Client: My target is a phage antirepressor KilAC domain-containing protein from Gammaproteobacteria, possibly just one domain of it: MNRDLNQAAAVLGIGPRKLRDQLRERGIINHQGELACRYRDKGHLYTETRSRWNKAIKGWSHYGVVIVTEAGIGWLAQQLAKPIVQKDAA

The starting design is a 63-residue minibinder: SSELSKEIDELWEKIPKSKSKEASKLFKKFMKKNKGKEFSEDQRDDLNALRLLIELKAEAEAQ

Backbone model:
């Protein structure tokens, strides 16, 4: 079963806001919430492209949604259990 | 909204550690206390995910 980040957060037992904050801190998503290139096409996470009609420009706008696969749930649980490597003080 | 976010954060500290019946009580108490208030999109996401987590807990406990 493939899940958006809100659904994945529930399964992982953490708030979606905290999950996104963790993913940004670990470099899995960028500041805009887009999946980082090195994590694409690994079978854990992927981007689903969606479209929305934009009346202001009279055309389709495209945006990405991060999707978590079944394997991605376990992989995320492992990533979130790891400390973030920081070299500035210790 | 800041106070609401703090209350939601407290639910996220307690509910994952609770069995489904206690978790449901905590969630219902929060929703009753805050009935009629407007939630931001982030707050709605957090609350909807809590609702789903409580359902998952109940399903796991029934097995």
């Amino acid at each position: 079963m493939n899940r958006d980040l809100n659904q994945a957060a529930a399964v992982l037992g953490i708030g979606p806001r905290k999950l996104r904050d963790q993913l940004r801190e670990r470099g899995i998503i960028n500041h805009q919430g887009e999946l980082a290139c090195r994590y694409r096409d690994k079978g854990h996470l992927y981007t689903e492209t969606r479209s929305r009609w934009n009346k202001a420009i009279k055309g389709w706008s495209h945006y990405g949604v991060v999707i978590v696969t079944e394997a991605g749930i376990g992989w995320l649980a492992q990533q979130l259990a790891k400390p973030i490597v920081q070299k500035d003080a210790a | 909204s800041s106070e609401l976010s703090k209350e939601i954060d407290e639910l996220w500290e307690k509910i994952p550690k609770s069995k489904s019946k206690e978790a449901s009580k905590l969630f219902k108490k929060f929703m009753k206390k805050n009935k009629g208030k407007e939630f931001s999109e982030d707050q709605r996401d957090d609350l909807n995910a809590l609702r789903l987590l409580i359902e998952l807990k109940a399903e796991a406990e029934a097995q």

Where do they meet?

Consultant: The target offers Asn6, Gln7, Ala10, Val11, Pro16 and Arg17 in helices, plus a loop of Gly13, Ile14 and Gly15. The binder faces this site with helices 1 and 3. All structures and outcomes here are computed, not measured, so real binding may differ.

Client: Take S5T+L53Y. The binder's Ser5, in helix 1, has no regular partner, and Leu53, in helix 3, grazes target Ala10 and Gly13. Tell me plainly whether this helps or harms binding.

Consultant: It helps, by prediction, and becomes the running best. Tyr53 rests against both target residues, while Thr5 just brushes target Arg17. Alanine and glycine leave room for a broad ring, so tyrosine plausibly contributes, though the two mutations cannot be separated here.

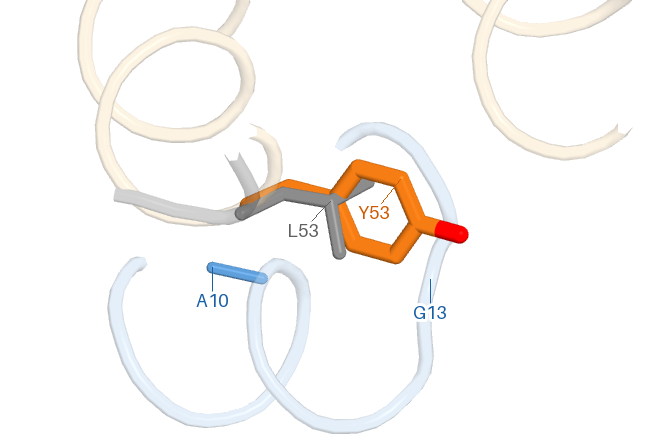
L53Y beside target Ala10 and Gly13, with the old side chain gray, the new one orange and target residues blue. Each close-up shows one of several predicted models, with close polar atoms joined by dashes; the description keeps to bonds found in a majority of the models.

Client: If Y53M were made, replacing that ring over target Ala10 and Gly13, would binding suffer?

Consultant: Yes, predicted binding would suffer badly. The mutant cannot be placed on the target with confidence. Methionine is hydrophobic too, but a flexible chain probably covers this shallow patch less well than a flat ring.

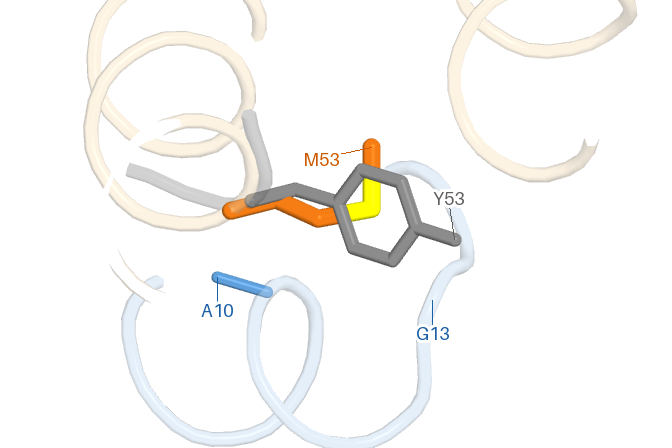
Y53M with target Ala10 and Gly13.

Client: The binder's Trp12, in helix 1, lies along target Gly13, Ile14 and Gly15. Is W12T+Y53L, which also removes the ring over target Ala10 and Gly13, a weaker or stronger partner?

Consultant: Far weaker, the predictions say. No reliable bound arrangement emerges. Losing both aromatics probably strips away much of the loop's cover, though the tryptophan's share is unknown.

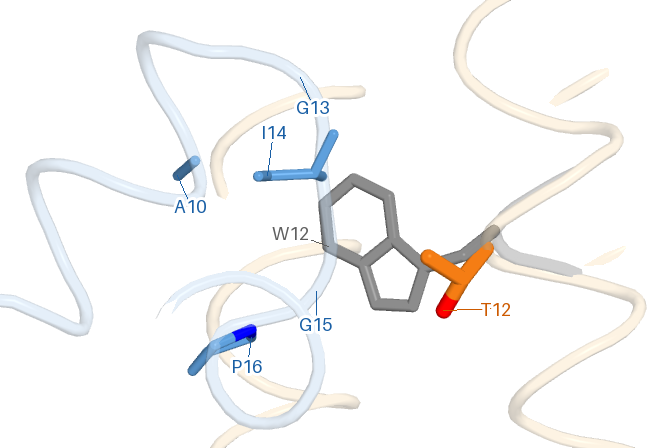
W12T laid onto the earlier design's pose, with target Ala10 and Gly13 through Pro16.

Client: In helix 1, the binder's Thr5 brushes target Arg17, and its Asp9 forms a salt bridge with that arginine. Does T5F+D9W help or harm?

Consultant: It harms predicted binding greatly. Where the binder sits becomes uncertain. Tryptophan cannot supply the negative charge, which may be the trouble, although two bulky additions could also crowd the interface.

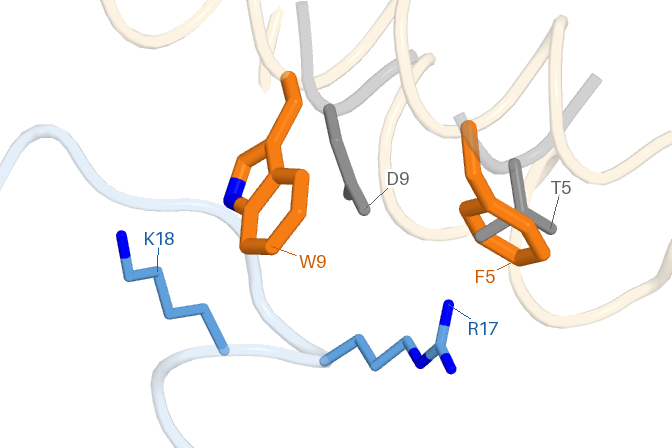
T5F+D9W near target Arg17 and Lys18.

Client: D9M+L56S changes the same aspartate and the binder's Leu56, which leans on target Val11 from helix 3. Would binding suffer?

Consultant: Yes, a large loss is expected. There is no trustworthy complex to inspect. The mutant gives up both a charged partner for arginine and a hydrophobic partner for valine, and either could matter.

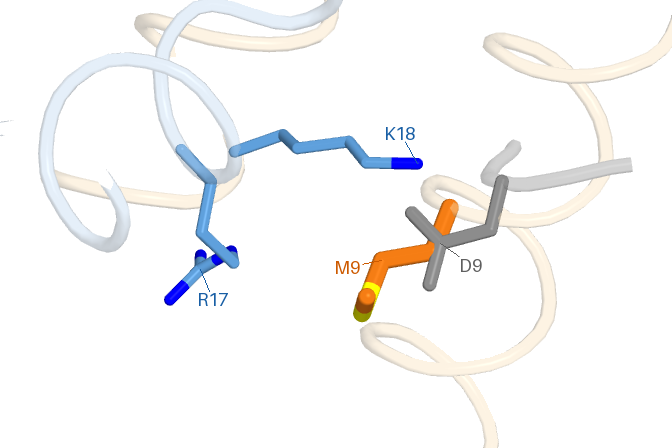
D9M near target Arg17 and Lys18.

Client: The binder's Asp42, in helix 3, makes no lasting contact. Is D42E a weaker or stronger partner?

Consultant: Stronger, as modelled, so Glu42 joins Thr5 and Tyr53 in the running best. It lies against target Arg17. Glutamate keeps the charge and adds a methylene, which may help through longer reach or because it generally suits a helix better than aspartate.

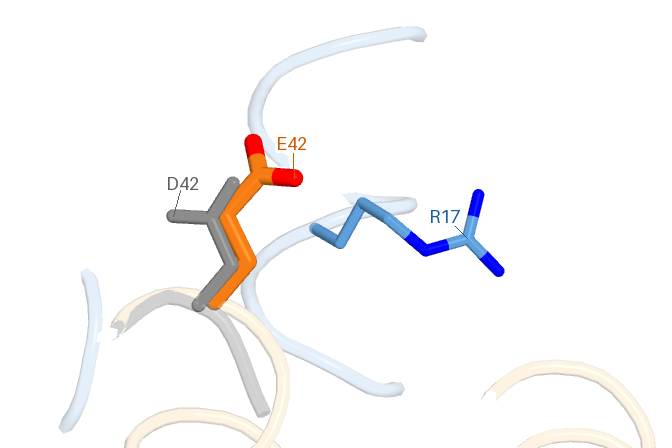
D42E beside target Arg17.

Client: D9Y alone replaces the binder aspartate that pairs with target Arg17. Plainly, does it help or harm?

Consultant: It harms, and the computed loss is large. The binder has no convincing placement. Tryptophan and methionine came with other mutations, but this mutant isolates position 9. All three fit a need for a small, negatively charged side chain opposite the arginine.

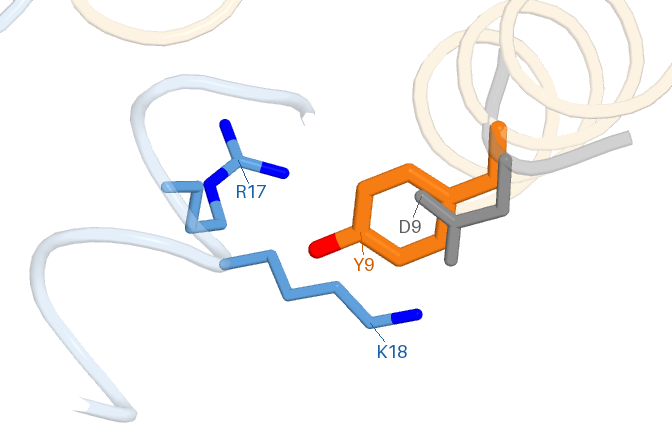
D9Y near target Arg17 and Lys18.

Client: The binder's Glu13, in helix 1, skims target Lys18. Its Asp46, in helix 3, touches target Pro16 and hydrogen-bonds to the backbone of target Arg17. If E13P+D46E were made, would binding suffer?

Consultant: Yes, severely, according to the prediction. Pro13 has no stable contact. Glu46 keeps the aspartate's interactions and adds target Gly15, while binder Glu42 gains a salt bridge to target Arg17. Those contacts don't explain the loss. Proline lacks a backbone amide hydrogen and may disrupt helix 1, right beside the binder's Trp12.

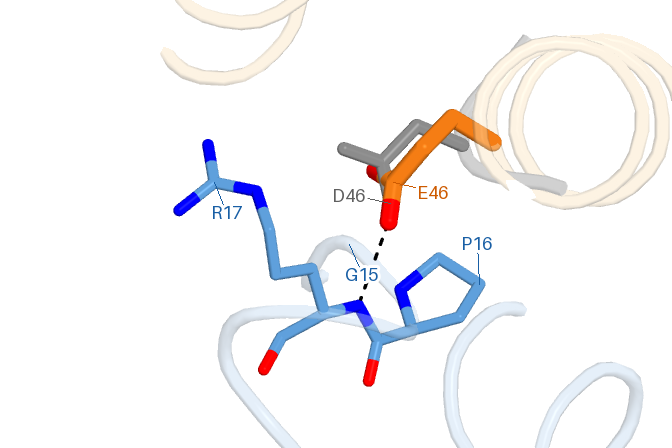
D46E with target Gly15, Pro16 and Arg17.

Client: I15V+D46E pairs that mutation opposite target Pro16 and Arg17 with one at the binder's Ile15, a helix 1 residue with no regular target contact. Weaker or stronger?

Consultant: Stronger, it appears from the modelling, and both mutations enter the running best. Val15 stays out of the interface. Glu46 again covers target Gly15 and Pro16 and keeps the backbone hydrogen bond, and binder Glu42 again bridges to target Arg17. The longer acid plausibly fits better, though valine could contribute indirectly. This also points to proline as the previous mutant's problem.

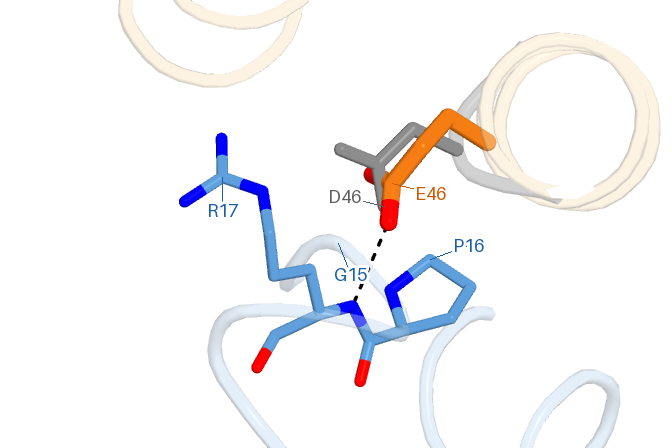
D46E against target Gly15, Pro16 and Arg17.

Client: The binder's Glu42 now has that salt bridge to target Arg17. Tell me whether E42A helps or harms.

Consultant: Neither, really, in the predictions, so the running best keeps Glu42. Ala42 makes no persistent contact, which suggests the bridge is dispensable here. The earlier gain from D42E may owe something to removing aspartate, since alanine and glutamate both favor helices, though the surrounding design has also changed.

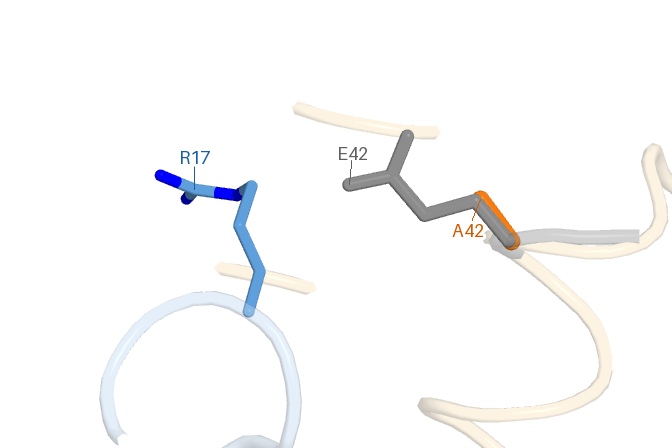
E42A beside target Arg17.

Client: The binder's Asp45, in helix 3, sits against target Asn6 and hydrogen-bonds to it. Would binding suffer with D45T?

Consultant: No, it is expected to hold steady, and Asp45 stays. Thr45 loses the hydrogen bond but nestles against target Asn6 and Pro16. Its methyl group may compensate, or the bond may be worth little when water can replace it.

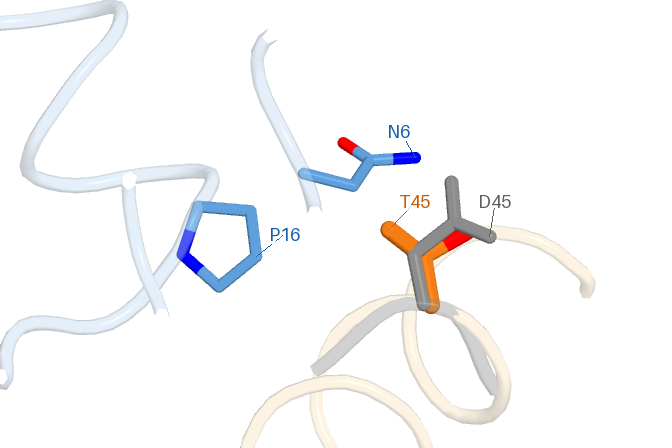
D45T with target Asn6 and Pro16.

Client: The binder's Glu46 covers target Gly15 and Pro16 and bonds to the backbone of target Arg17. Is E46Y a weaker or stronger partner?

Consultant: Much weaker, by prediction. Tyr46 touches target Asn6, Pro16 and Arg17 and hydrogen-bonds to target Arg20, and binder Ala49 now reaches target Asn6. But the backbone bond is gone, binder Trp12 loses target Gly13, and binder Asp45 lets go of target Asn6. The ring seems to shift the binder, so new contacts need not mean a better fit.

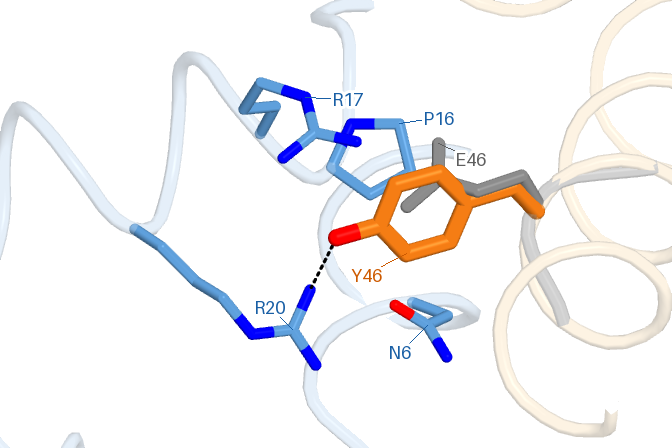
E46Y, with the old binder laid onto the new pose, near target Asn6, Pro16, Arg17 and Arg20.

Client: The binder's Tyr53 still covers target Ala10 and Gly13. On the present running best, does Y53M help or harm?

Consultant: It harms predicted binding, though less drastically than before. This time the binder stays in place, with Met53 touching both residues. The intervening mutations may make the interface more forgiving, but the ring still seems the better shape.

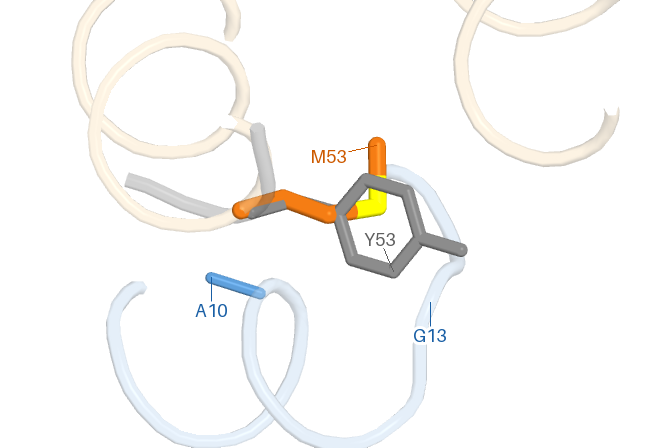
Y53M against target Ala10 and Gly13.

Client: The binder's Glu13 now has no consistent contact with the target. If E13N were made, would binding suffer?

Consultant: No, modelled binding would hold steady, and the running best is unchanged. Asn13 finds no partner either, so the charge there probably matters little.

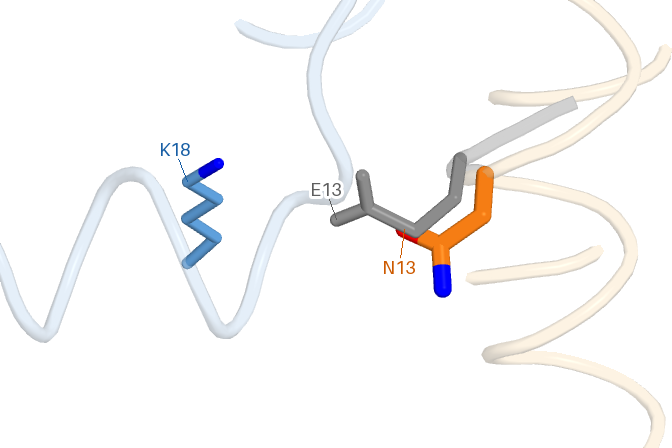
E13N near target Lys18.

Client: E46F replaces the binder glutamate that meets target Gly15, Pro16 and the Arg17 backbone. Is that mutant weaker or stronger?

Consultant: Far weaker, as computed. Phe46 presses on target Pro16 and Arg17 but cannot make the hydrogen bond. Binder Asp9 and Ala49 gain contact with target Arg17 and Asn6, respectively, while binder Trp12 and Asp45 suffer the same losses as with tyrosine. Both rings appear to trade a precise polar interaction for disruptive bulk.

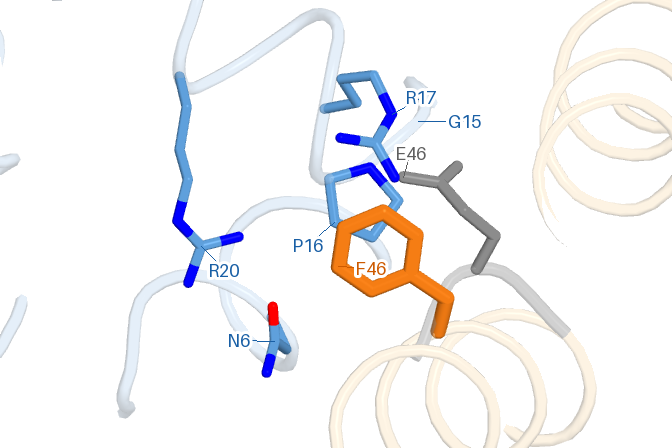
E46F among target Asn6, Gly15, Pro16, Arg17 and Arg20.

Client: E13Q swaps the binder's unengaged Glu13 for its neutral amide. Does that help or harm?

Consultant: Neither, really, is the prediction, so Glu13 remains. Gln13 also has no steady partner. The position seems to accept various polar residues, consistent with proline having caused a backbone problem.

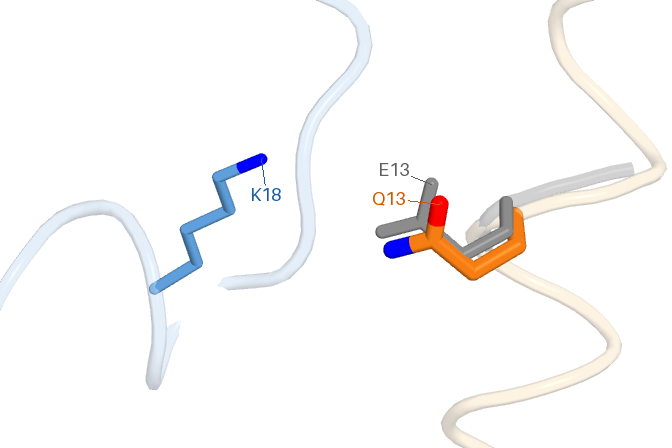
E13Q near target Lys18.

Client: E42D+E46D shortens two binder acids: Glu42, which bridges to target Arg17, and Glu46, which meets that arginine's backbone and target Gly15 and Pro16. Would binding suffer?

Consultant: Yes, it is predicted to suffer. Asp42 only grazes the arginine. Asp46 keeps target Pro16 and the backbone bond, and even gains a salt bridge to target Arg17, but loses target Gly15. The charges are unchanged, so reach or helix preference probably matters, though neither mutation can take the blame alone.

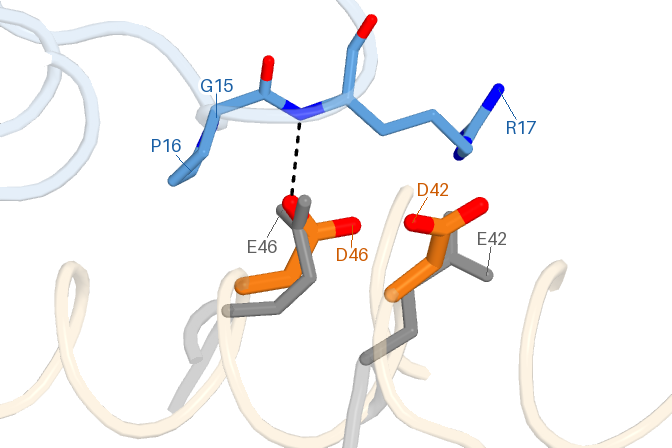
E42D+E46D with target Gly15, Pro16 and Arg17.

Client: Which design is best overall?

Consultant: The one carrying S5T+I15V+D42E+D46E+L53Y. It is predicted to bind far better than the start, and its interface is modelled with confidence: SSELTKEIDELWEKVPKSKSKEASKLFKKFMKKNKGKEFSEEQRDELNALRLYIELKAEAEAQ

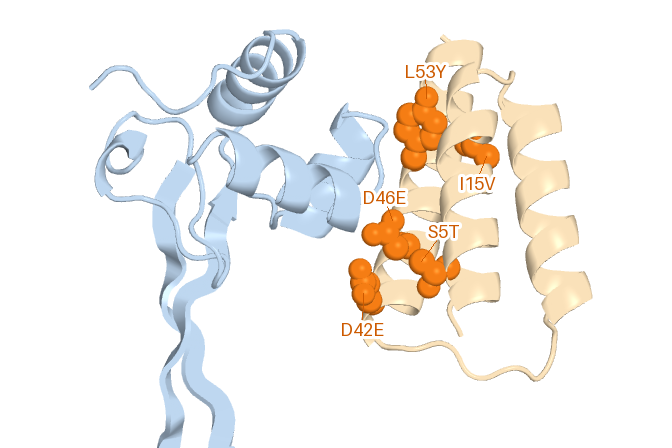
The whole final complex, with the target pale blue, the binder pale orange and side chains that differ from the start as orange spheres.

Client: What does this target want from a binder?

Consultant: The predictions favor acids around the target's Arg17 and flat rings over its small residues. That means binder Asp9 pairing with the arginine's side chain, and binder Glu46 bonding to its backbone while covering target Gly15 and Pro16. Binder Tyr53 suits target Ala10 and Gly13, and binder Trp12 lies along target Gly13 through Pro16.

Hydrophobic binder residues complete the face: Ala49 on target Pro16, Leu52 on target Gln7 and Ala10, and Leu56 on target Val11. The evidence is thinner for these and for Trp12, since none is mutated alone. Binder positions 13, 42 and 45 look more tolerant, accepting amides, alanine and threonine, respectively.

In the binder, the predictions argue against losing the acid at 9, putting an aromatic ring at 46, replacing the ring at 53 with a flexible chain, shortening both glutamates at 42 and 46, and probably placing proline within helix 1.